Nanobody design against a Veronia pacifica CI repressor domain protein

An arginine stands out on the target's binding face, a positive charge among strands that also carry a phenylalanine and methionines. The target is a bacteriophage CI repressor C-terminal domain-containing protein from Veronia pacifica, and the binder is a nanobody. All structures and binding outcomes here are computer predictions, not measurements.

Target sequence: MDFYGLTESNALIVEQSDNRYFIDQSETKPTSGKYRIDIEGSLSVNQIQRLPGKLVIDFNGERLELAESDIKVLGRVAMTMSKD

Starting nanobody: QVQLVESGGGSVQAGGSLRLSCVASGDISSIDILGWFRQAPGKEREGVAALDLRDGTTYYADSVKGRFTVSLDNAKNTVYLQMNSLKPEDTALYYCAAFIEISSTGNDGYYNTYWGQGTQVTVSA

Structure prediction before any mutation:
């Protein structure tokens, strides 16, 4: 992004399945959406839903209910693109 | 150092077409990905289309698939965005962006990003 709120020197692009996810690393407070996350060293891109007092994550096909402190959010998926 | 200059924006009625151009200059041999992003007033910037120059693969946001096409003219160092079947929701400032890989680990790639100044597209109902 530039000096008007954009990250100056980097973009994180994650390949998962047939998708490319462009990650906005400045957005690390999860709400509802897709995020790049780290759970005990296991990196993934997953859907997060914020509920009162907890986060619900669809992790490898499993519904997990976690406290926000149990995950490290590396950024929000700003764009999902797939091969044409 | 990469410089990007967009052109081709304008006003058009819904259903119309426009072609955006982005001329790249500077250290262009290092560019790995060229793409188009857009931002409407009061909204967050979103990706539109990208071309991976390493393997020629094109990528699109779901909202534009079948309507927009990204392409490259290597001889002119110009990336294009052909926009057909335009909708009022496509109204935005459109930016060209270039990505140069810094490092990669597994499926994660970290890139330096270079942005153009943008070209306005306005689609009236």
């Amino acid at each position: 992004m530039d000096f008007y709120g954009l990250t100056e020197s980097n973009a994180l692009i994650v390949e998962q399945s047939d998708n490319r996810y462009f990650i906005d690393q400045s957005e690390t407070k999860p709400t509802s959406g897709k995020y790049r996350i780290d759970i005990e060293g296991s990196l993934s891109v997953n859907q997060i839903q914020r509920l009162p007092g907890k986060l619900v994550i669809d992790f490898n096909g499993e519904r997990l209910e976690l406290a926000e402190s149990d995950i490290k959010v590396l950024g929000r998926v700003a764009m999902t693109m797939s091969k044409d | 150092q990469v410089q990007l200059v967009e052109s081709g924006g304008g006003s058009v009625q819904a259903g119309g077409s426009l072609r955006l151009s982005c001329v790249a200059s500077g250290d262009i041999s290092s560019i790995d990905i060229l793409g188009w992003f857009r931002q409407a007033p009061g909204k967050e910037r979103e990706g539109v289309a990208a071309l991976d120059l390493r393997d020629g693969t094109t990528y699109y946001a779901d909202s534009v698939k079948g309507r927009f096409t990204v392409s490259l003219d290597n001889a002119k160092n110009t990336v294009y965005l052909q926009m057909n079947s335009l909708k009022p929701e496509d109204t935005a400032l459109y930016y060209c962006a270039a990505f140069i890989e810094i490092s990669s680990t597994g499926n994660d790639g970290y890139y330096n990003t270079y942005w153009g100044q943008g070209t306005q597209v306005t689609v009236s109902a």

Numbering runs sequentially along each chain, without an antibody scheme. At the start, the nanobody's CDR3 pairs backbone to backbone with a target strand at A11, I13 and E15. CDR2 meets the target's arginine, R20, and its tail from M81 to D84, while framework F37 rests against target F22 and M79. Every replacement is in the nanobody, and each variant is compared with the parent sequence, the best design so far, which changes only where stated.

Y110→L with Y111→M is predicted to weaken binding. The new CDR3 residues still touch target L12 and I13 and keep the backbone bond to A11, but CDR2 loses contacts with the target's tail. Flexible aliphatic side chains may seat the loop less well than rings.

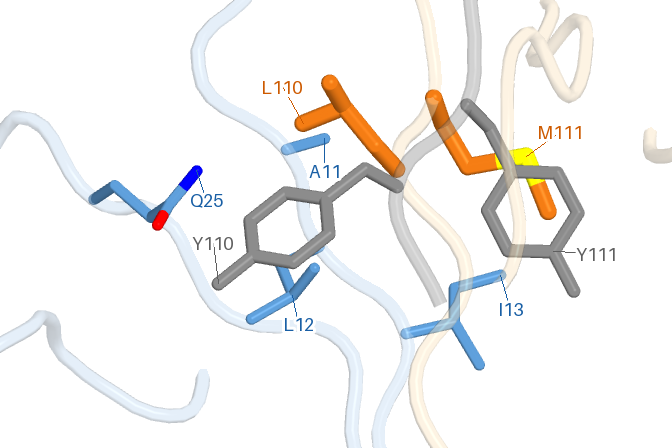
Y110→L and Y111→M near target A11, L12 and I13, with old side chains gray, new ones orange and target residues blue. Each close-up shows one of several predicted models, with close polar atoms joined by dashes; a bond that most other predictions lack is treated as absent in the text.

The variant with Y59→Q and G109→V scores below the parent sequence. In CDR2, Y59 hydrogen-bonds to target R20 and lies across R20, M81, S82 and K83, whereas glutamine reaches only M81 and S82. Nearby backbone bonds to the tail also go. V109 keeps its bond to target I13, so the visible damage is around position 59, though neither replacement is isolated.

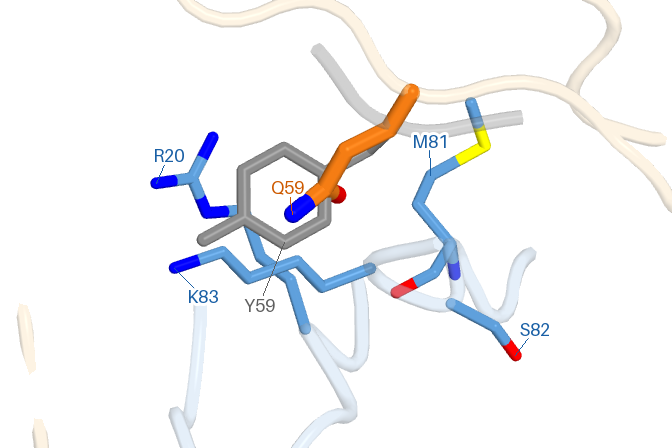
Y59→Q beside target R20, M81, S82 and K83.

For R54→K with T58→G, both in CDR2, the predicted effect is negative. Position 54 no longer holds a like charge near target R20, but it finds no steady partner, and G58 loses the backbone bond to target D84. Glycine's flexibility may loosen this segment.

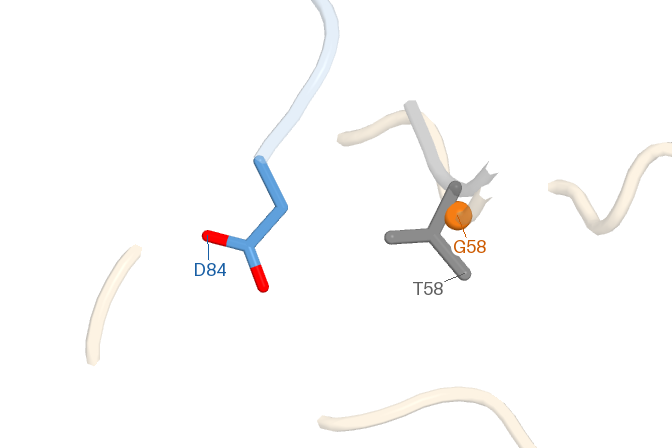
T58→G beside target D84.

T57→S with Y59→R leaves predicted binding about the same. Serine gives up threonine's contact with target K83. Arginine covers the same residues as the tyrosine, despite bringing positive charge near target R20 and K83, which suggests that coverage matters at position 59.

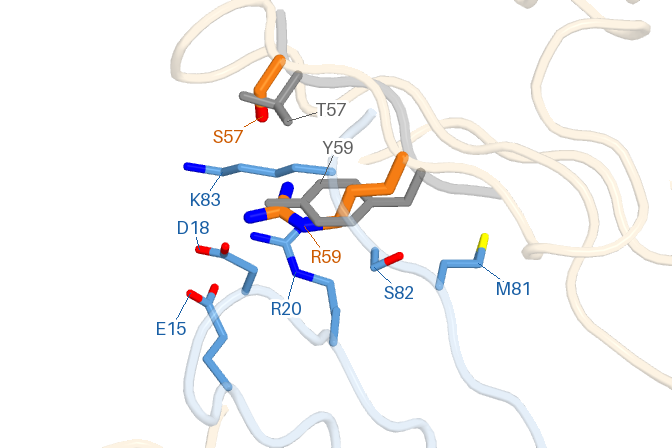
T57→S and Y59→R near target R20, M81, S82 and K83.

With D108→P and G109→N, the nanobody is predicted to bind far worse. D108 normally touches target L12 and forms a salt bridge with target R36. The variant cannot be placed reliably, so its contacts are unknown. Proline removes both the charge and a backbone NH, and could plausibly disrupt the CDR3 strand.

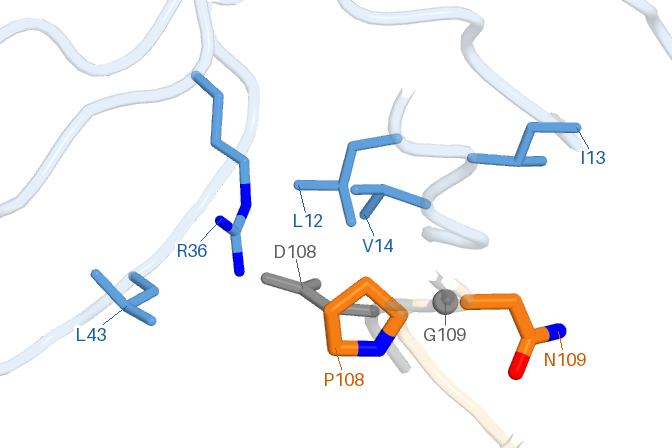
D108→P and G109→N with target L12, I13, V14 and R36.

Combining G109→V with Y111→V is predicted to weaken binding. Both valines touch target I13, but position 111 loses its backbone bond to target A11, and T58 loses its bond to target D84. The added nonpolar contact apparently does not make up for poorer backbone pairing.

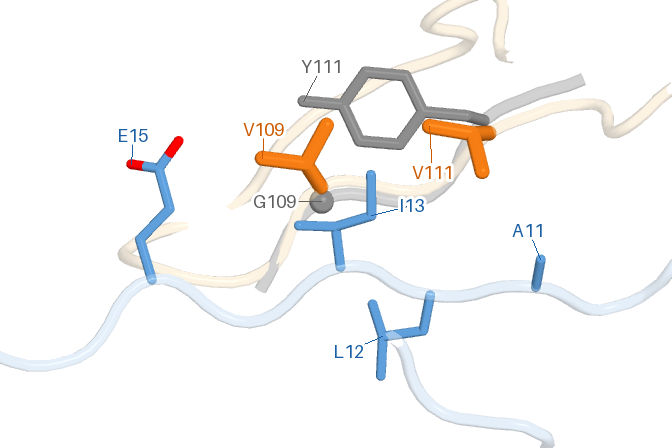
G109→V and Y111→V along target A11, L12, I13 and E15.

Y59→F with Y110→F is predicted to strengthen binding, and both enter the parent sequence. Each ring sheds a hydroxyl. F59 still lies against target R20, S82 and K83, and F110 against target L12, while F37 gains contact with target M81. Target R20 loses its hydrogen bond from position 59 and its salt bridge with nanobody D52, so these seem dispensable. Less polar rings may be easier to bury, but their separate contributions are unknown here.

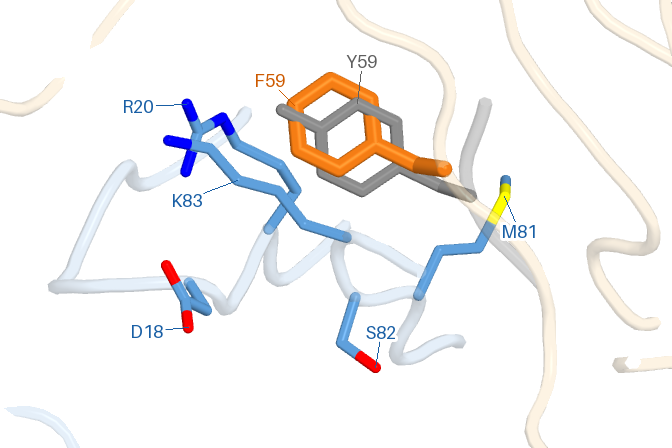
Y59→F near target R20, M81, S82 and K83.

T113→N with Y114→L scores far below the new parent sequence. Before the change, T113 makes a backbone bond to target S9 and Y114 only grazes target L6 and T7. Afterwards no dependable binding mode emerges. Losing threonine's preference for strands may unsettle the end of CDR3, although the missing ring could also matter.

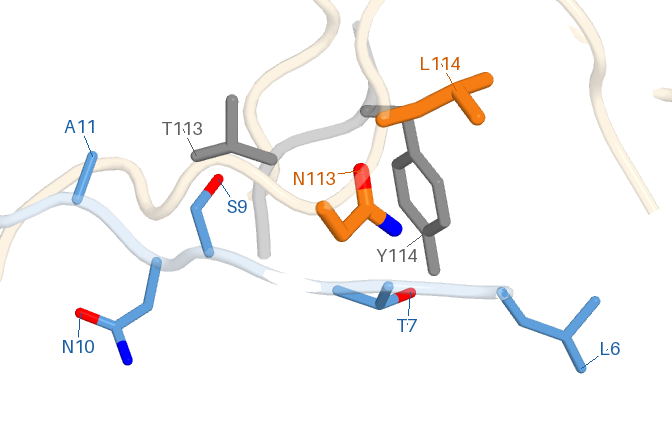
T113→N and Y114→L, overlaid on the parent's pose, near target L6, T7 and S9.

The predicted effect of F59→Y with D108→E is negative. The restored hydroxyl bonds to target E15 and R20. The longer acid keeps the salt bridge to target R36 but moves its other contact from L12 to V14. Polar contacts increase, so the contacts do not readily explain the decline.

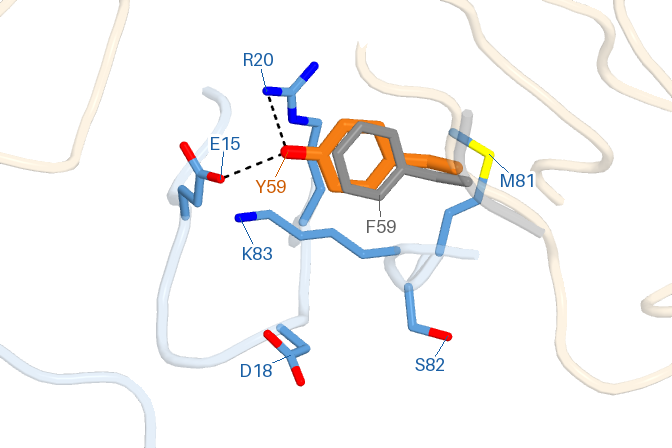
F59→Y near target E15, R20, M81, S82 and K83.

A variant carrying G109→A and T113→S is predicted to bind worse. Backbone bonds to target I13 and S9 persist, and serine adds hydrogen bonding to S9. Elsewhere, nanobody F99 loses touch with target I13 and R54 comes near the like-charged target R20, either of which might contribute.

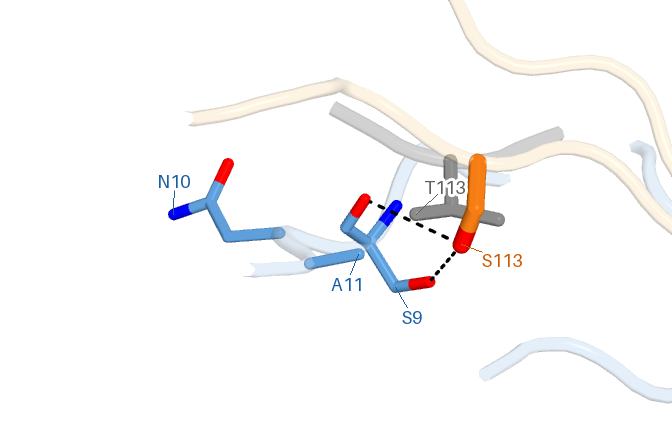
T113→S beside target S9, N10 and A11.

G109→L with Y111→L is predicted to weaken binding greatly. Both leucines keep their backbone bonds and touch target I13, yet framework Y60 and K65 lose their bonds to target S82, and F37 leaves target M81. The reshaped CDR3 may fit at the expense of the other side of the interface.

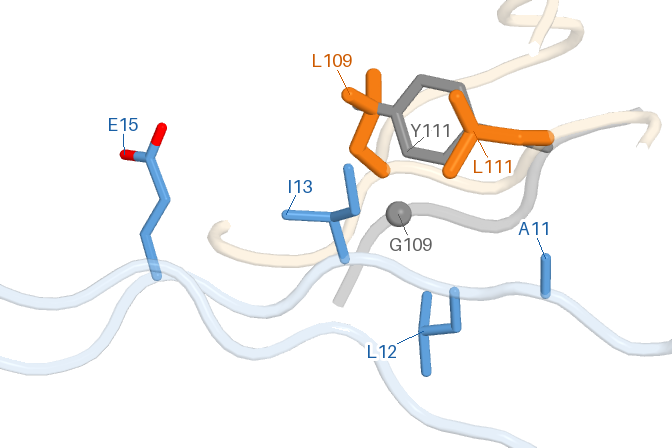
G109→L and Y111→L along target A11, L12, I13 and E15.

N107→D scores about level with the parent sequence and is not kept. This CDR3 position retains its backbone pairing with target E15 while losing its other contacts there, so the asparagine side chain appears to add little.

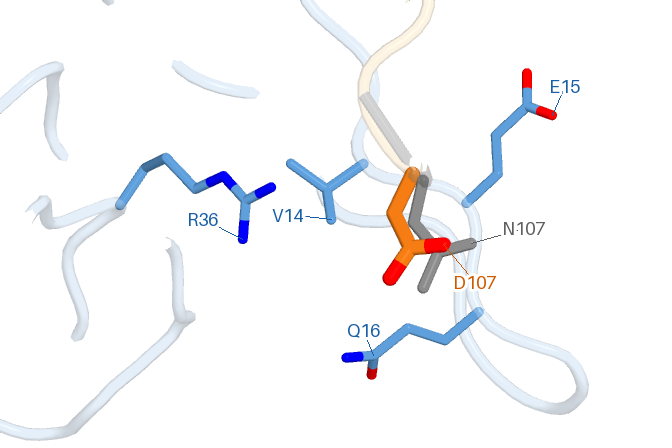
N107→D near target V14, E15, Q16 and R36.

For G109→V alone, the predicted effect is positive, and valine joins the parent sequence. It keeps the backbone bond to target I13 and adds contact with target E15. Nanobody Y111 and T113 gain hydrogen bonds to target E15 and S9, respectively. A β-branched residue probably steadies the strand better than glycine. The earlier variants containing it may have suffered from their other replacements or their different parent.

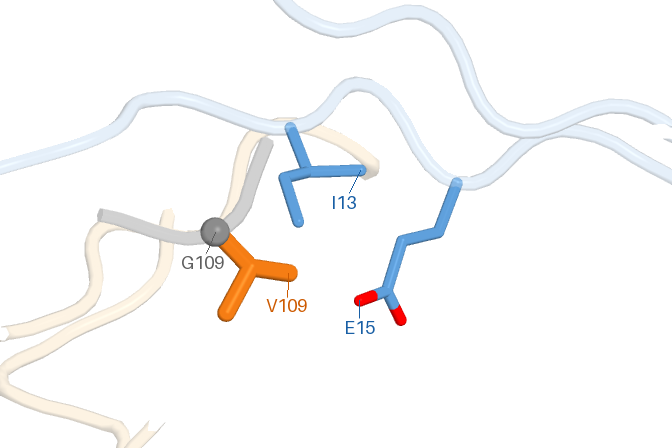
G109→V beside target I13 and E15.

With F110→Y, the nanobody is predicted to bind far worse. The ring still meets target L12, but the nanobody shifts: F37 and A50 lose target M81, and E44 loses its salt bridge to target R76. Only a hydroxyl has been added, which suggests that this spot tolerates a polar ring tip poorly.

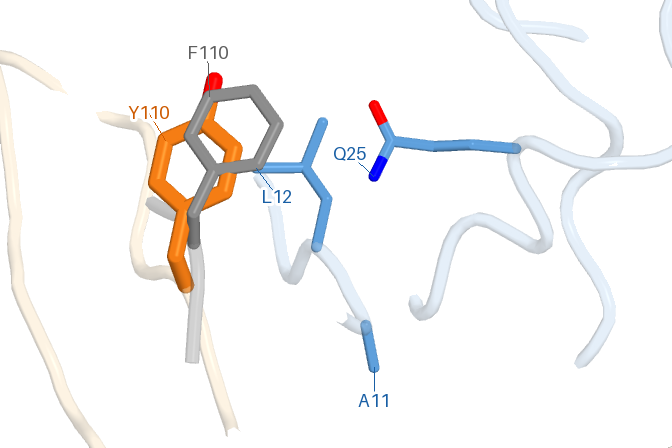
F110→Y near target A11, L12 and Q25.

T57→S with T113→V makes little difference to predicted binding, and the parent sequence stands. S57 only brushes target K83. Valine loses threonine's side-chain hydrogen bonds to target S9 but keeps the backbone bond, while nanobody W115 gains one with target T7. Branched shape may count for more than the hydroxyl at 113.

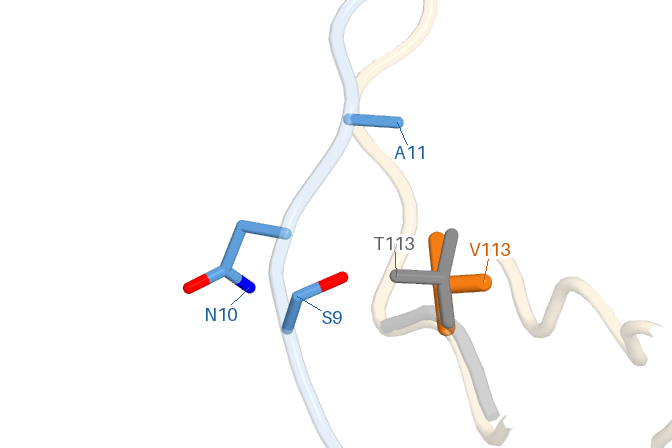
T113→V beside target S9, N10 and A11.

The pair V109→H and F110→L scores below the parent sequence. Histidine keeps valine's contacts, and leucine touches target N10 as well as L12. However, target E15 loses its salt bridge with nanobody R54 and its hydrogen bond with Y111. Those losses or the absent phenyl ring could be responsible.

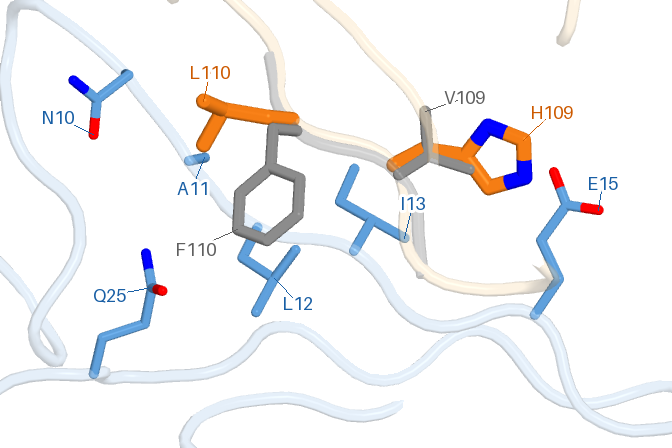
V109→H and F110→L along target N10, L12, I13 and E15.

F59→Y with Y114→S has a strongly negative predicted effect. In the parent sequence, F59 covers target R20 and the tail, and Y114 now leans on target E8. The variant has no trustworthy modelled placement. The same happened in the other variant lacking Y114, hinting that this ring supports CDR3, though it was never replaced alone.

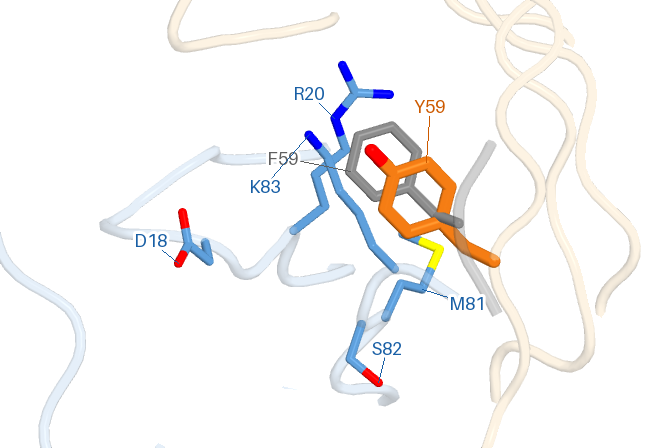
F59→Y with target R20, M81, S82 and K83.

A50→Y with T57→S is predicted to strengthen binding, and both are carried forward. In CDR2, alanine touched only target M81, whereas tyrosine also reaches target F22. F37 and F59 give up their contacts with M81, S57 scarcely meets target K83, and T58 regains its backbone bond to target D84. Better filling of a hydrophobic patch by Y50 is the likelier cause, since T57→S previously appeared in neutral variants, but no variant separates them.

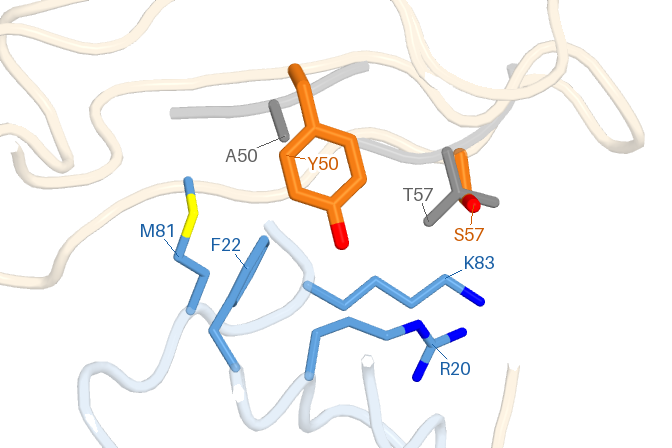
A50→Y and T57→S near target R20, F22, M81 and K83.

This variant is the best overall. It carries A50→Y, T57→S, Y59→F, G109→V and Y110→F, has a confidently modelled interface, and is predicted to bind far better than the start.

Final nanobody: QVQLVESGGGSVQAGGSLRLSCVASGDISSIDILGWFRQAPGKEREGVAYLDLRDGSTFYADSVKGRFTVSLDNAKNTVYLQMNSLKPEDTALYYCAAFIEISSTGNDVFYNTYWGQGTQVTVSA

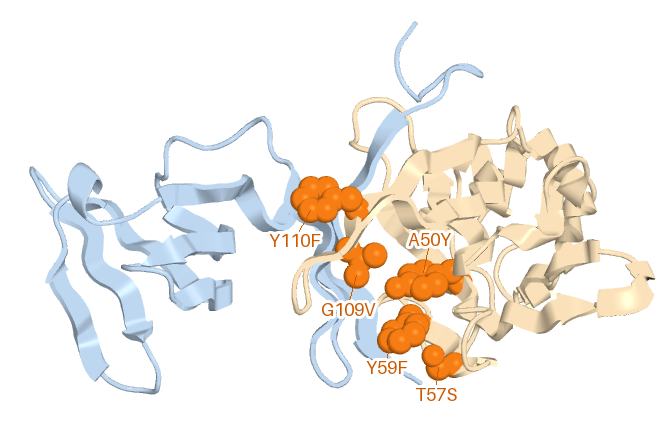
The final complex, with the target pale blue, the nanobody pale orange and side chains that differ from the start as orange spheres.

The predictions favor a binder whose CDR3 extends the target's sheet, with positions 107, 109, 111 and 113 pairing with target E15, I13, A11 and S9. The clearest preferences, each tested alone, are valine over glycine at 109 and phenylalanine over tyrosine at 110, next to target L12. Paired replacements more tentatively favor aspartate at 108 facing target R36, tyrosines at 111 and 114, and a β-branched residue at 113. In CDR2 they favor an aromatic residue at 50 over target F22 and M81, and a large side chain such as phenylalanine at 59 across target R20 and the tail. Binder positions 57 and 107 appear to tolerate conservative changes.

The predictions disfavor a ring hydroxyl at 110 and, less certainly, aliphatic replacements for the rings at 110, 111 and 114, proline at 108 and glycine at 58. Extra side-chain hydrogen bonds are no assurance of better predicted binding, which seems to depend more on intact backbone pairing and well-fitted nonpolar side chains.